# Antibody Fv design against a Hydrobacter penzbergensis receiver domain protein

The target was a response regulator receiver domain-containing protein from Hydrobacter penzbergensis, possibly just one domain of it. The site spanned charge-rich helices and neighbouring loops. All structures and outcomes described here are computed predictions that have not been verified by experiment.

Target sequence: MTVNILIADDDEVMLQIIRSVLSRGKGFQLFIARNGKEAIQIKEKNKIDLVITDLMMPYANGFEVISAFRRDPETAGVPVVIVSSIGNEEAVIEGFKLGADDFIQKPIQVGEFMSRINRLLAKSSTNLP

Starting Fv: VH: QVQLKESGPGLVAPSQSLSITCTVSGFFLTFRTVNWVRQPPGKGLEWLGMIDWNGEKVYNSALKSRLSISKDNSKSQVFLKMNSLHTDDTARYYCARHIALIFEYWGQGTTLTVSS VL: DIQMTQSPASLSASVGETVTITCRASGNIDFTLAWYQQKQGKSPQLLVYYTKKLADGVPSRFSGSGSGTQYSLKINSLQPEDFGSYYCQHNEDYRPTFGGGTKLEIK

The predicted pose of the binder on its target:
Amino acid sequence: MTVNILIADDDEVMLQIIRSVLSRGKGFQLFIARNGKEAIQIKEKNKIDLVITDLMMPYANGFEVISAFRRDPETAGVPVVIVSSIGNEEAVIEGFKLGADDFIQKPIQVGEFMSRINRLLAKSSTNLP
Amino acid sequence: QVQLKESGPGLVAPSQSLSITCTVSGFFLTFRTVNWVRQPPGKGLEWLGMIDWNGEKVYNSALKSRLSISKDNSKSQVFLKMNSLHTDDTARYYCARHIALIFEYWGQGTTLTVSS
Amino acid sequence: DIQMTQSPASLSASVGETVTITCRASGNIDFTLAWYQQKQGKSPQLLVYYTKKLADGVPSRFSGSGSGTQYSLKINSLQPEDFGSYYCQHNEDYRPTFGGGTKLEIK
């Protein structure tokens, strides 16, 4: 019924954009993390159905987030989407090696973003309304 | 295939400086944090400091004035330097990879003896 | 800095017994508590992370628990290979500290 989405990014403007875009969807509950430690804390206290993470965060980066989800059998199948800028191609490749499911380039395009999110949620049949 | 290996001088006189190298493989230092930990003979583990993926450093507060951590991403090497050695600095020195807040992989350690 | 007080410092037990090792933190360390096992002459190995999650390959006879400032590691049905030293460690603030250690000796 409710789809729980974790959003990890240290950029408040990006967080507001993603929050605004996702609020147009029905049945989403959003969890906001401003660094990797907060993201892992939210993961440990809540059932998360999809993760949207930046890679380049100042204290704990997106690699920490991806790794935390993939090492835990209970969350190893949770879709993870990287949202990152063009200048970080090597980092994005490493994110895919760690188990990210998709990459969306900043700035996000609303239609493309939502299409990619919905596709990942559809693949995770346990979580789609 | 993640591996970390420490190498150092083995024996150093008091008041001199220590330099230990951690050589890593199976991952890139541009994406991961490496920590230094030591263990005096018969005693517990003491965290010394870390250098993160972005090159930021955090040190044990009690040792901060004597420690310097640096790295060379292209050579896959992390360096620990410690000045003004005392005999109490005799210990086994480890590097360990930090991932998701935990020390998942450890090197074998290298022993430093500080003796005249 | 957050200090970890680990007890007991040493423990002797027979094969098949259940033992418990405790750590108390001087401040809230949330979920960040880990346990490491160290065999004589070897490097520490991750045993438990995030308070209660077992590292890969760790037998289910090990369990971690706790919250806030009090944490425990329990070993059910102790086996000969479980002897060695055990350390708790927090990473709440990227300034991890270790407990003083517990040396577990098997009778």
């Amino acid at each position: 019924m409710t789809v729980n989405i974790l959003i990890a990014d240290d950029d408040e403007v990006m967080l507001q954009i993603i929050r605004s875009v996702l609020s147009r969807g029905k049945g989403f509950q959003l969890f906001i993390a401003r660094n990797g430690k907060e993201a892992i804390q939210i993961k440990e206290k809540n059932k998360i159905d999809l993760v949207i993470t930046d890679l380049m965060m100042p204290y704990a980066n997106g690699f920490e987030v991806i790794s935390a989800f993939r090492r835990d059998p209970e969350t190893a199948g949770v879709p993870v989407v990287i949202v990152s800028s063009i200048g970080n191609e090597e980092a994005v490749i490493e994110g895919f090696k760690l188990g990210a499911d998709d990459f969306i380039q900043k700035p996000i395009q609303v239609g493309e973003f939502m299409s990619r999110i919905n596709r990942l949620l559809a693949k995770s049949s346990t979580n789609l309304p | 295939q993640v591996q970390l290996k420490e190498s150092g001088p083995g024996l150093v006189a008091p008041s001199q400086s220590l330099s230990i190298t951690c050589t890593v493989s199976g991952f890139f230092l541009t994406f991961r944090t490496v920590n230094w930990v030591r263990q005096p003979p018969g005693k517990g583990l003491e965290w010394l400091g870390m250098i993160d993926w972005n090159g930021e450093k955090v040190y044990n507060s009690a040792l901060k004035s004597r420690l310097s951590i640096s790295k060379d991403n292209s050579k896959s090497q992390v360096f620990l330097k410690m000045n003004s050695l005392h005999t109490d600095d005799t210990a086994r020195y480890y590097c360990a990879r930090h991932i998701a807040l935990i020390f998942e992989y450890w090197g074998q350690g290298t022993t430093l003896t500080v003796s005249s | 800095d957050i200090q970890m007080t680990q007890s007991p410092a040493s423990l002797s037990a027979s094969v098949g017994e259940t033992v418990t090792i405790t750590c108390r933190a001087s401040g809230n360390i949330d979920f960040t508590l880990a346990w490491y096992q160290q065999k004589q002459g070897k490097s520490p190995q991750l045993l438990v992370y995030y308070t209660k999650k077992l590292a890969d390959g760790v037998p289910s006879r090990f369990s971690g628990s706790g919250s806030g400032t009090q944490y425990s590691l329990k070993i059910n049905s102790l086996q000969p290979e479980d002897f060695g030293s055990y350390y708790c460690q927090h990473n709440e603030d990227y300034r991890p500290t270790f407990g003083g250690g517990t040396k577990l000796e098997i009778k």

Numbering is sequential along each chain. Binder residues are marked HC (heavy chain) or LC (light chain), and unmarked residues belong to the target. Each trial was compared with the template, the best design up to that point.

Initially, HC CDR-H1 lay against Phe63, Ser67, Ala91 and Glu94, CDR-H2 against Met56 and Asn61, and CDR-H3 along the helix from Glu64 to Arg71. The LC mainly covered Tyr59 and the helix from Lys37 to Lys45.

## 1. HC F31G/L101N and LC Y50E

Incorporating HC F31G/L101N and LC Y50E was predicted to reduce affinity sharply, and the template was kept. The variant could not be placed reliably on the target. HC Phe31 (CDR-H1) had rested on Phe63, Ala91 and Glu94, and LC Tyr50 (CDR-L2) on Ile40 and Glu44, while HC Leu101 (CDR-H3) had made only marginal contact. Removing aromatic packing and bringing a carboxylate near Glu44 were plausible causes, but the edits could not be separated.

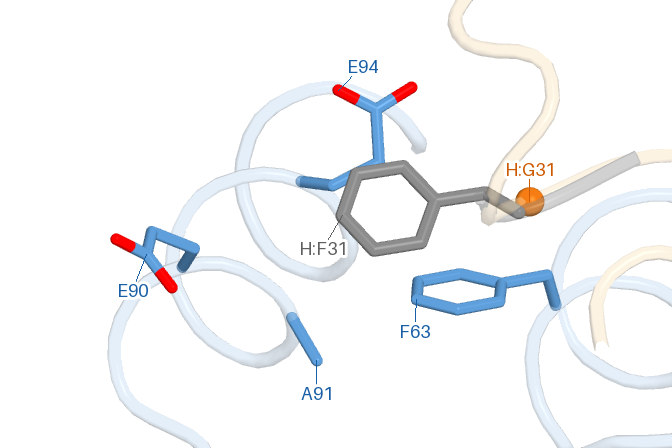
HC F31G laid onto the earlier pose near Phe63, Glu90, Ala91 and Glu94, with the old side chain gray, the new one orange and target residues blue. Only one of the repeated predictions is pictured each time, with dashes for its possible hydrogen bonds; the text goes by what most predictions agree on, which may be fewer bonds.

## 2. HC I99D

Against the target, HC I99D made for a better predicted binder, which became the template. In CDR-H3, HC Ile99 had packed against Ser67, whereas the aspartate formed a salt bridge with Arg71. That pairing apparently outweighed having the like-charged Glu64 nearby. HC Leu101 and LC Phe31 also gained contact with Lys37.

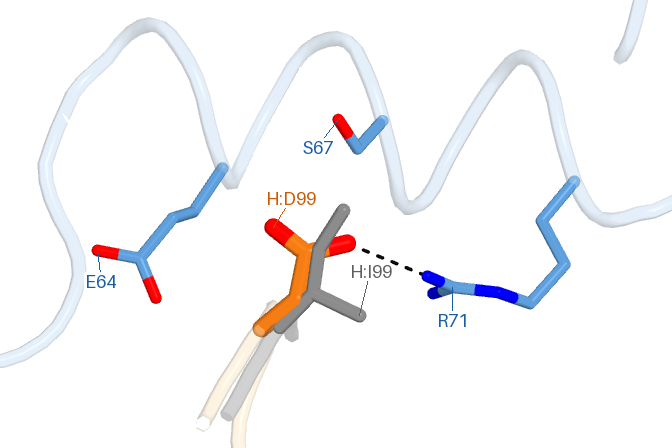
HC I99D with Glu64, Ser67 and Arg71.

## 3. HC F31Y

Following HC F31Y, the binder was expected to bind about as tightly as the template, which stayed. Tyrosine kept the backbone hydrogen bond to Asn61 and the packing on Phe63, Glu90, Ala91 and Glu94, and also reached Met56. Its hydroxyl found no hydrogen-bond partner on the target, which may explain the lack of gain.

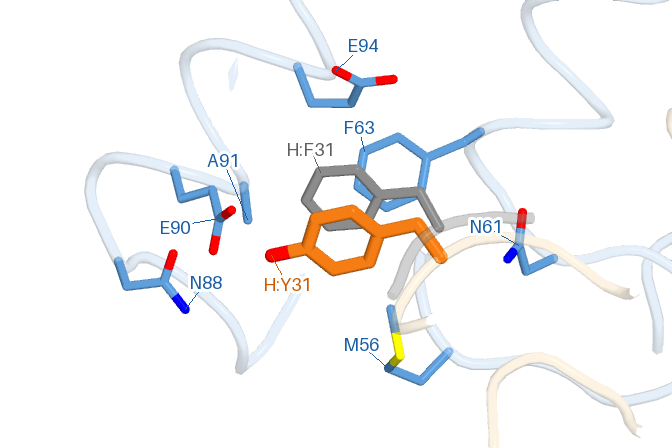
HC F31Y with Met56, Asn61, Phe63, Glu90, Ala91 and Glu94.

## 4. HC R32K

When HC R32K was introduced, modelled binding declined, and the edit was dropped. HC Arg32 (CDR-H1) had hydrogen-bonded to Ser67, which the shorter lysine only grazed. LC Phe31 left Lys37, while LC Asp30 and LC Lys53 gained packing. Retaining the positive charge did not preserve the arrangement, though these mixed changes gave no clear cause for the decline.

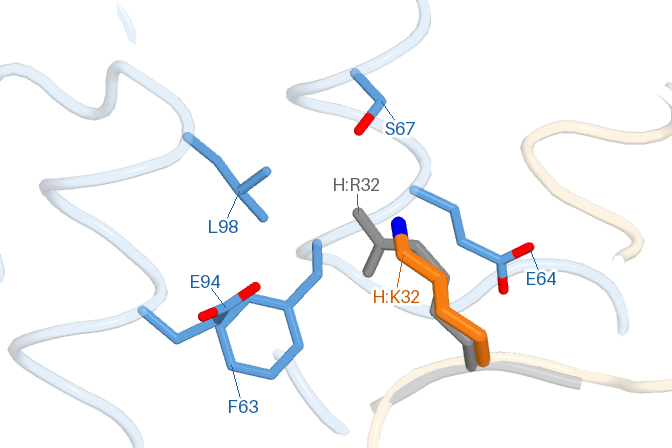
HC R32K with Glu64, Ser67 and Glu94.

## 5. HC T30K/W53F/I102L

Incorporating HC T30K/W53F/I102L was predicted to boost affinity, and all three edits entered the template. HC Thr30 (CDR-H1) had lacked a stable partner, but lysine reached Glu90 to form a salt bridge. HC Phe53 (CDR-H2) kept the tryptophan's packing on Met56 and Asn61, and HC Leu102 (CDR-H3) kept the isoleucine's on Arg71. Nearby, HC Phe28 settled against Glu90 and HC Leu101 against Ile40. The salt bridge was the most visible change, but the credit belonged to the set.

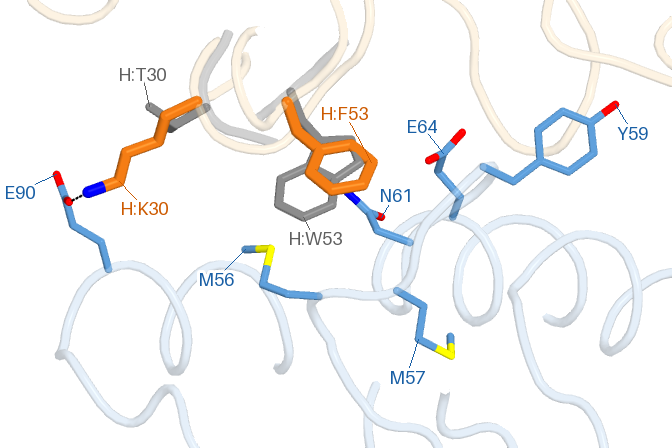
HC W53F and T30K with Met56, Asn61 and Glu90.

## 6. LC F31Q/Y50M/Y94F

LC F31Q/Y50M/Y94F made for a worse predicted binder and was not retained. LC Phe31 (CDR-L1) had covered Ile40, Gln41 and Glu44, while glutamine held no lasting contact. LC Met50 touched Glu44 but no longer Ile40. LC Phe94 (CDR-L3) still packed on Tyr59 but lacked the hydroxyl that had bonded to its backbone. Uncovering the hydrophobic Ile40, which HC Leu101 also left, may have contributed.

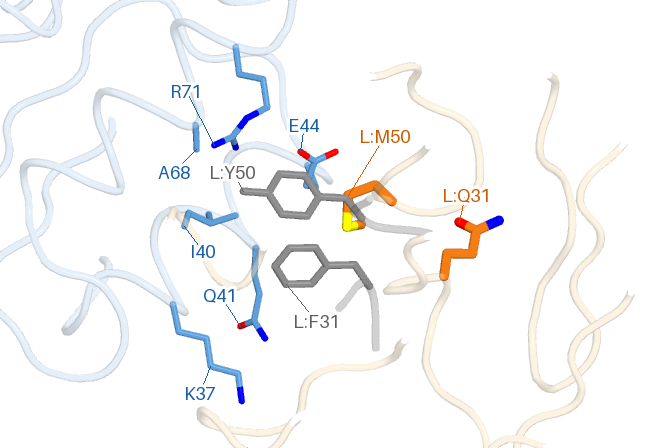
LC Y50M and F31Q with Ile40, Gln41 and Glu44.

## 7. LC T32D

Following LC T32D, the binder was expected to bind less tightly, so the template stood. LC Thr32 (CDR-L1) had only brushed Lys37, and aspartate formed a salt bridge with it. However, HC Ala100, HC Leu101 and HC Leu102 lost packing on Glu64, Ile40 and Arg71, respectively. The new ion pair seemed to come at the expense of the fit of CDR-H3.

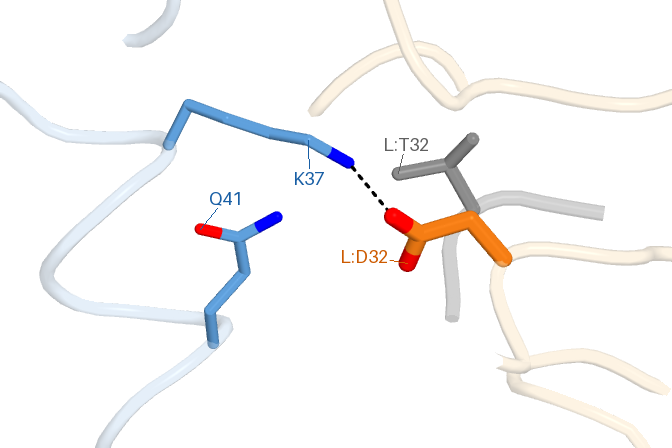
LC T32D with Lys37 and Gln41.

## 8. HC L101F

When HC L101F was introduced, modelled binding held steady, and leucine stayed. The ring kept the contacts with Lys37 and Ile40 and extended to Tyr59 and Ala60. Meanwhile, HC Ala100 lost Ala68, and LC Phe31 exchanged Glu44 for Lys37. The added bulk appeared to redistribute packing without improving it.

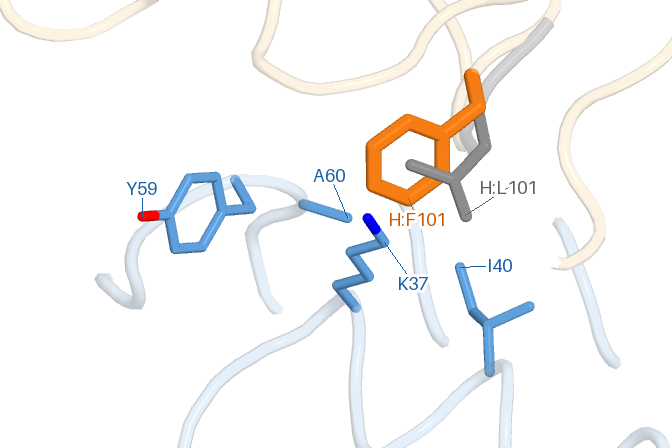
HC L101F with Lys37, Ile40, Tyr59 and Ala60.

## 9. HC D99W

Incorporating HC D99W was predicted to reduce affinity, and aspartate was kept. Tryptophan packed on Ser67 and Arg71 and removed the like-charge pairing with Glu64, but gave up the Arg71 salt bridge. HC Ala100 also lost packing on Glu64 and Ala68, and HC Leu101 on Ile40. Together with trial 2, this suggested that a small acid suited the position better than a hydrophobic group.

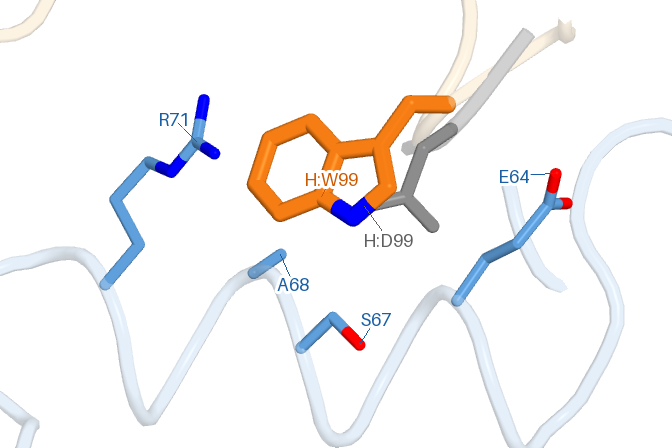
HC D99W with Glu64, Ser67, Ala68 and Arg71.

## 10. HC N54K/A100Y and LC Y49N

HC N54K/A100Y with LC Y49N made for a worse predicted binder, leaving the template unchanged. HC Asn54 (CDR-H2) had skimmed Met56, and lysine found no stable partner. HC Tyr100 kept the backbone hydrogen bond to Glu64 but traded alanine's packing on Glu64 and Ala68 for Lys37, Ile40 and Ala60, apparently displacing HC Leu101. In the framework, LC Asn49 lost the tyrosine's contact with Arg71. Crowding in CDR-H3 or the missing ring could each have mattered.

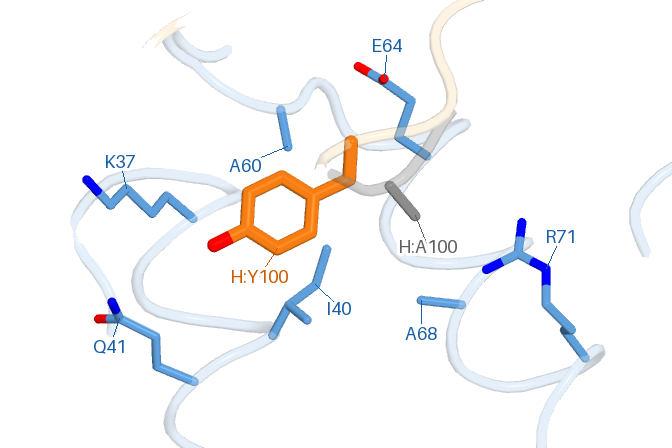
HC A100Y with Lys37, Ile40, Ala60, Glu64 and Ala68.

## 11. HC K30T/F31W and LC Y94H

Following HC K30T/F31W and LC Y94H, the binder was expected to bind about as tightly as before, and the template stayed. Restoring HC Thr30 removed the Glu90 salt bridge. HC Trp31 held Met56, Asn61 and Phe63 but not Glu90, Ala91 or Glu94, and LC His94 packed on Tyr59 without the hydrogen bond. The contacts did not explain why these losses were tolerated, but the result cautioned against crediting trial 5 to HC Lys30 alone.

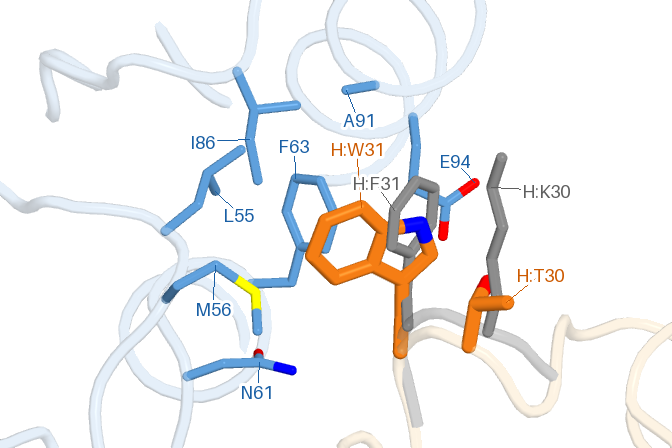
HC F31W and K30T with Met56, Asn61, Phe63, Ala91 and Glu94.

## 12. HC L101N

When HC L101N was introduced alone, modelled binding held steady, and the edit was not adopted. The polar asparagine gave up leucine's packing on Lys37 and Ile40, and HC Ala100 lost some packing too. Since phenylalanine had also been neutral, this side chain seemed to contribute little. The large drop in trial 1 therefore probably involved the other edits, although the template had since changed.

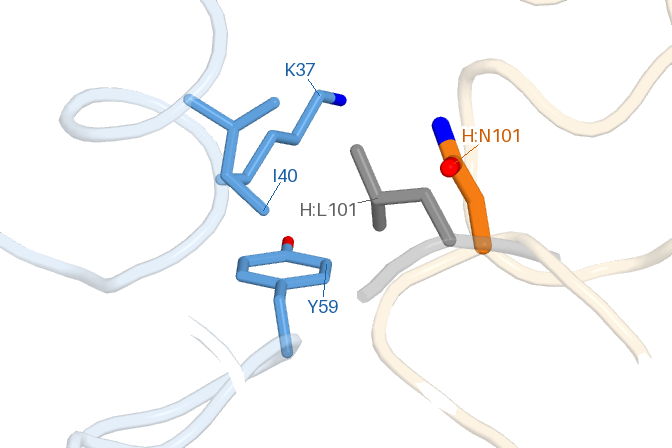
HC L101N with Lys37, Ile40 and Tyr59.

## 13. HC F31R/H98N and LC Y94M

Incorporating HC F31R/H98N and LC Y94M was predicted to leave affinity about the same, so the template remained. HC Arg31 covered less surface than phenylalanine but kept Asn61 and Phe63, and it formed a salt bridge with Glu94 as HC Arg32 lost its own. HC Asn98 (CDR-H3) lost the histidine's hydrogen bond to Glu64, and LC Met94 kept only the packing on Tyr59. Arginine's long, flat-ended side chain may have partly stood in for the ring.

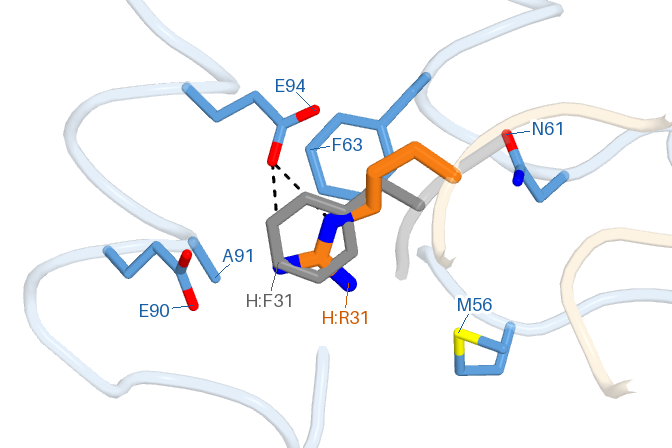
HC F31R with Asn61, Phe63 and Glu94.

## 14. HC E104D

HC E104D made for a better predicted binder and became the template. Both acids at this CDR-H3 position formed a salt bridge with Arg71, and the only other change was HC Phe28 leaving Glu90. The shorter side chain may have held the ion pair with less flexibility, but the contacts did not account for the gain.

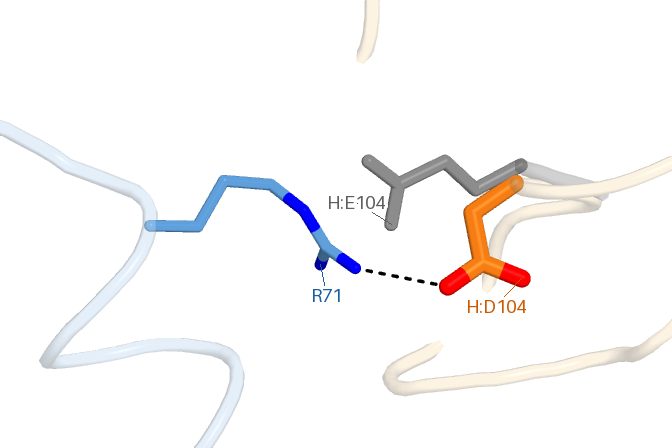
HC E104D with Arg71.

## 15. HC R32L

Following HC R32L, the binder was expected to bind about as tightly as the template, which was retained. HC Arg32, by now paired with Glu94, gave way to a leucine that packed on Glu64. Positive charge was thus apparently dispensable here. Leucine's packing may have supplied compensation that lysine lacked in trial 4, though the templates differed.

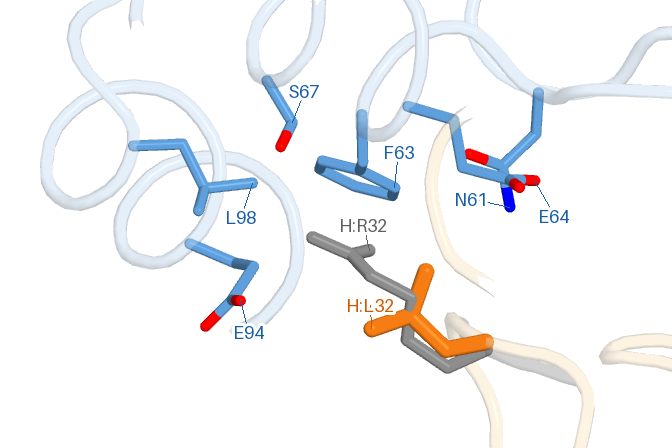
HC R32L with Glu64, Ser67 and Glu94.

## Final design and target preferences

The best design came from trial 14 and carried HC T30K/W53F/I99D/I102L/E104D with the original LC. It was predicted to bind far better than the start, with a confidently modelled interface.

Final Fv: VH: QVQLKESGPGLVAPSQSLSITCTVSGFFLKFRTVNWVRQPPGKGLEWLGMIDFNGEKVYNSALKSRLSISKDNSKSQVFLKMNSLHTDDTARYYCARHDALLFDYWGQGTTLTVSS VL: DIQMTQSPASLSASVGETVTITCRASGNIDFTLAWYQQKQGKSPQLLVYYTKKLADGVPSRFSGSGSGTQYSLKINSLQPEDFGSYYCQHNEDYRPTFGGGTKLEIK

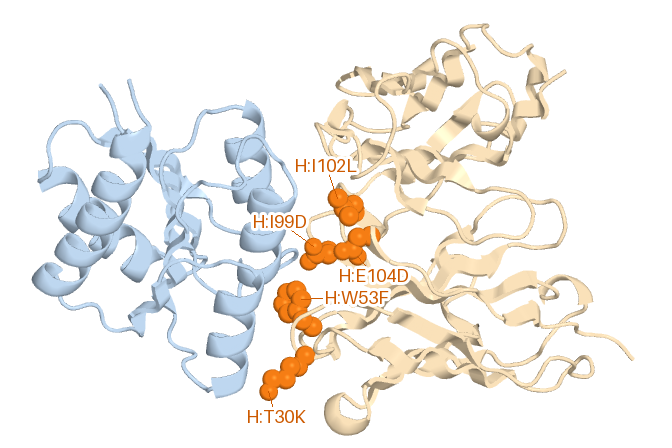
The final complex, with the target pale blue, the binder pale orange and side chains differing from the start as orange spheres.

The predictions favored short acids facing Arg71: aspartate at HC 99 and at HC 104 each helped as a single edit. Beside them, HC Leu102 and LC Tyr49 packed on Arg71, and the small HC Ala100 fitted against Glu64 and Ala68.

They also favored keeping aromatics at LC 31 and LC 50 over Ile40 and Glu44, although these were only changed in combination. HC 31 appeared to need a large side chain against Phe63, with phenylalanine, tyrosine, tryptophan and arginine all tolerated. HC Phe53 covered Met56 and Asn61, and HC Lys30 paired with Glu90 without proving essential. HC 101 accepted both polar and aromatic residues, LC 94 accepted other side chains that packed on Tyr59, and HC 32 accepted leucine in place of arginine.

The predictions argued against lysine at HC 32, tryptophan at HC 99 and aspartate at LC 32, and more tentatively against bulk at HC 100 or stripping aromatics from the interface. A new salt bridge or extra packing did not improve predicted binding when it came with a looser fit of CDR-H3.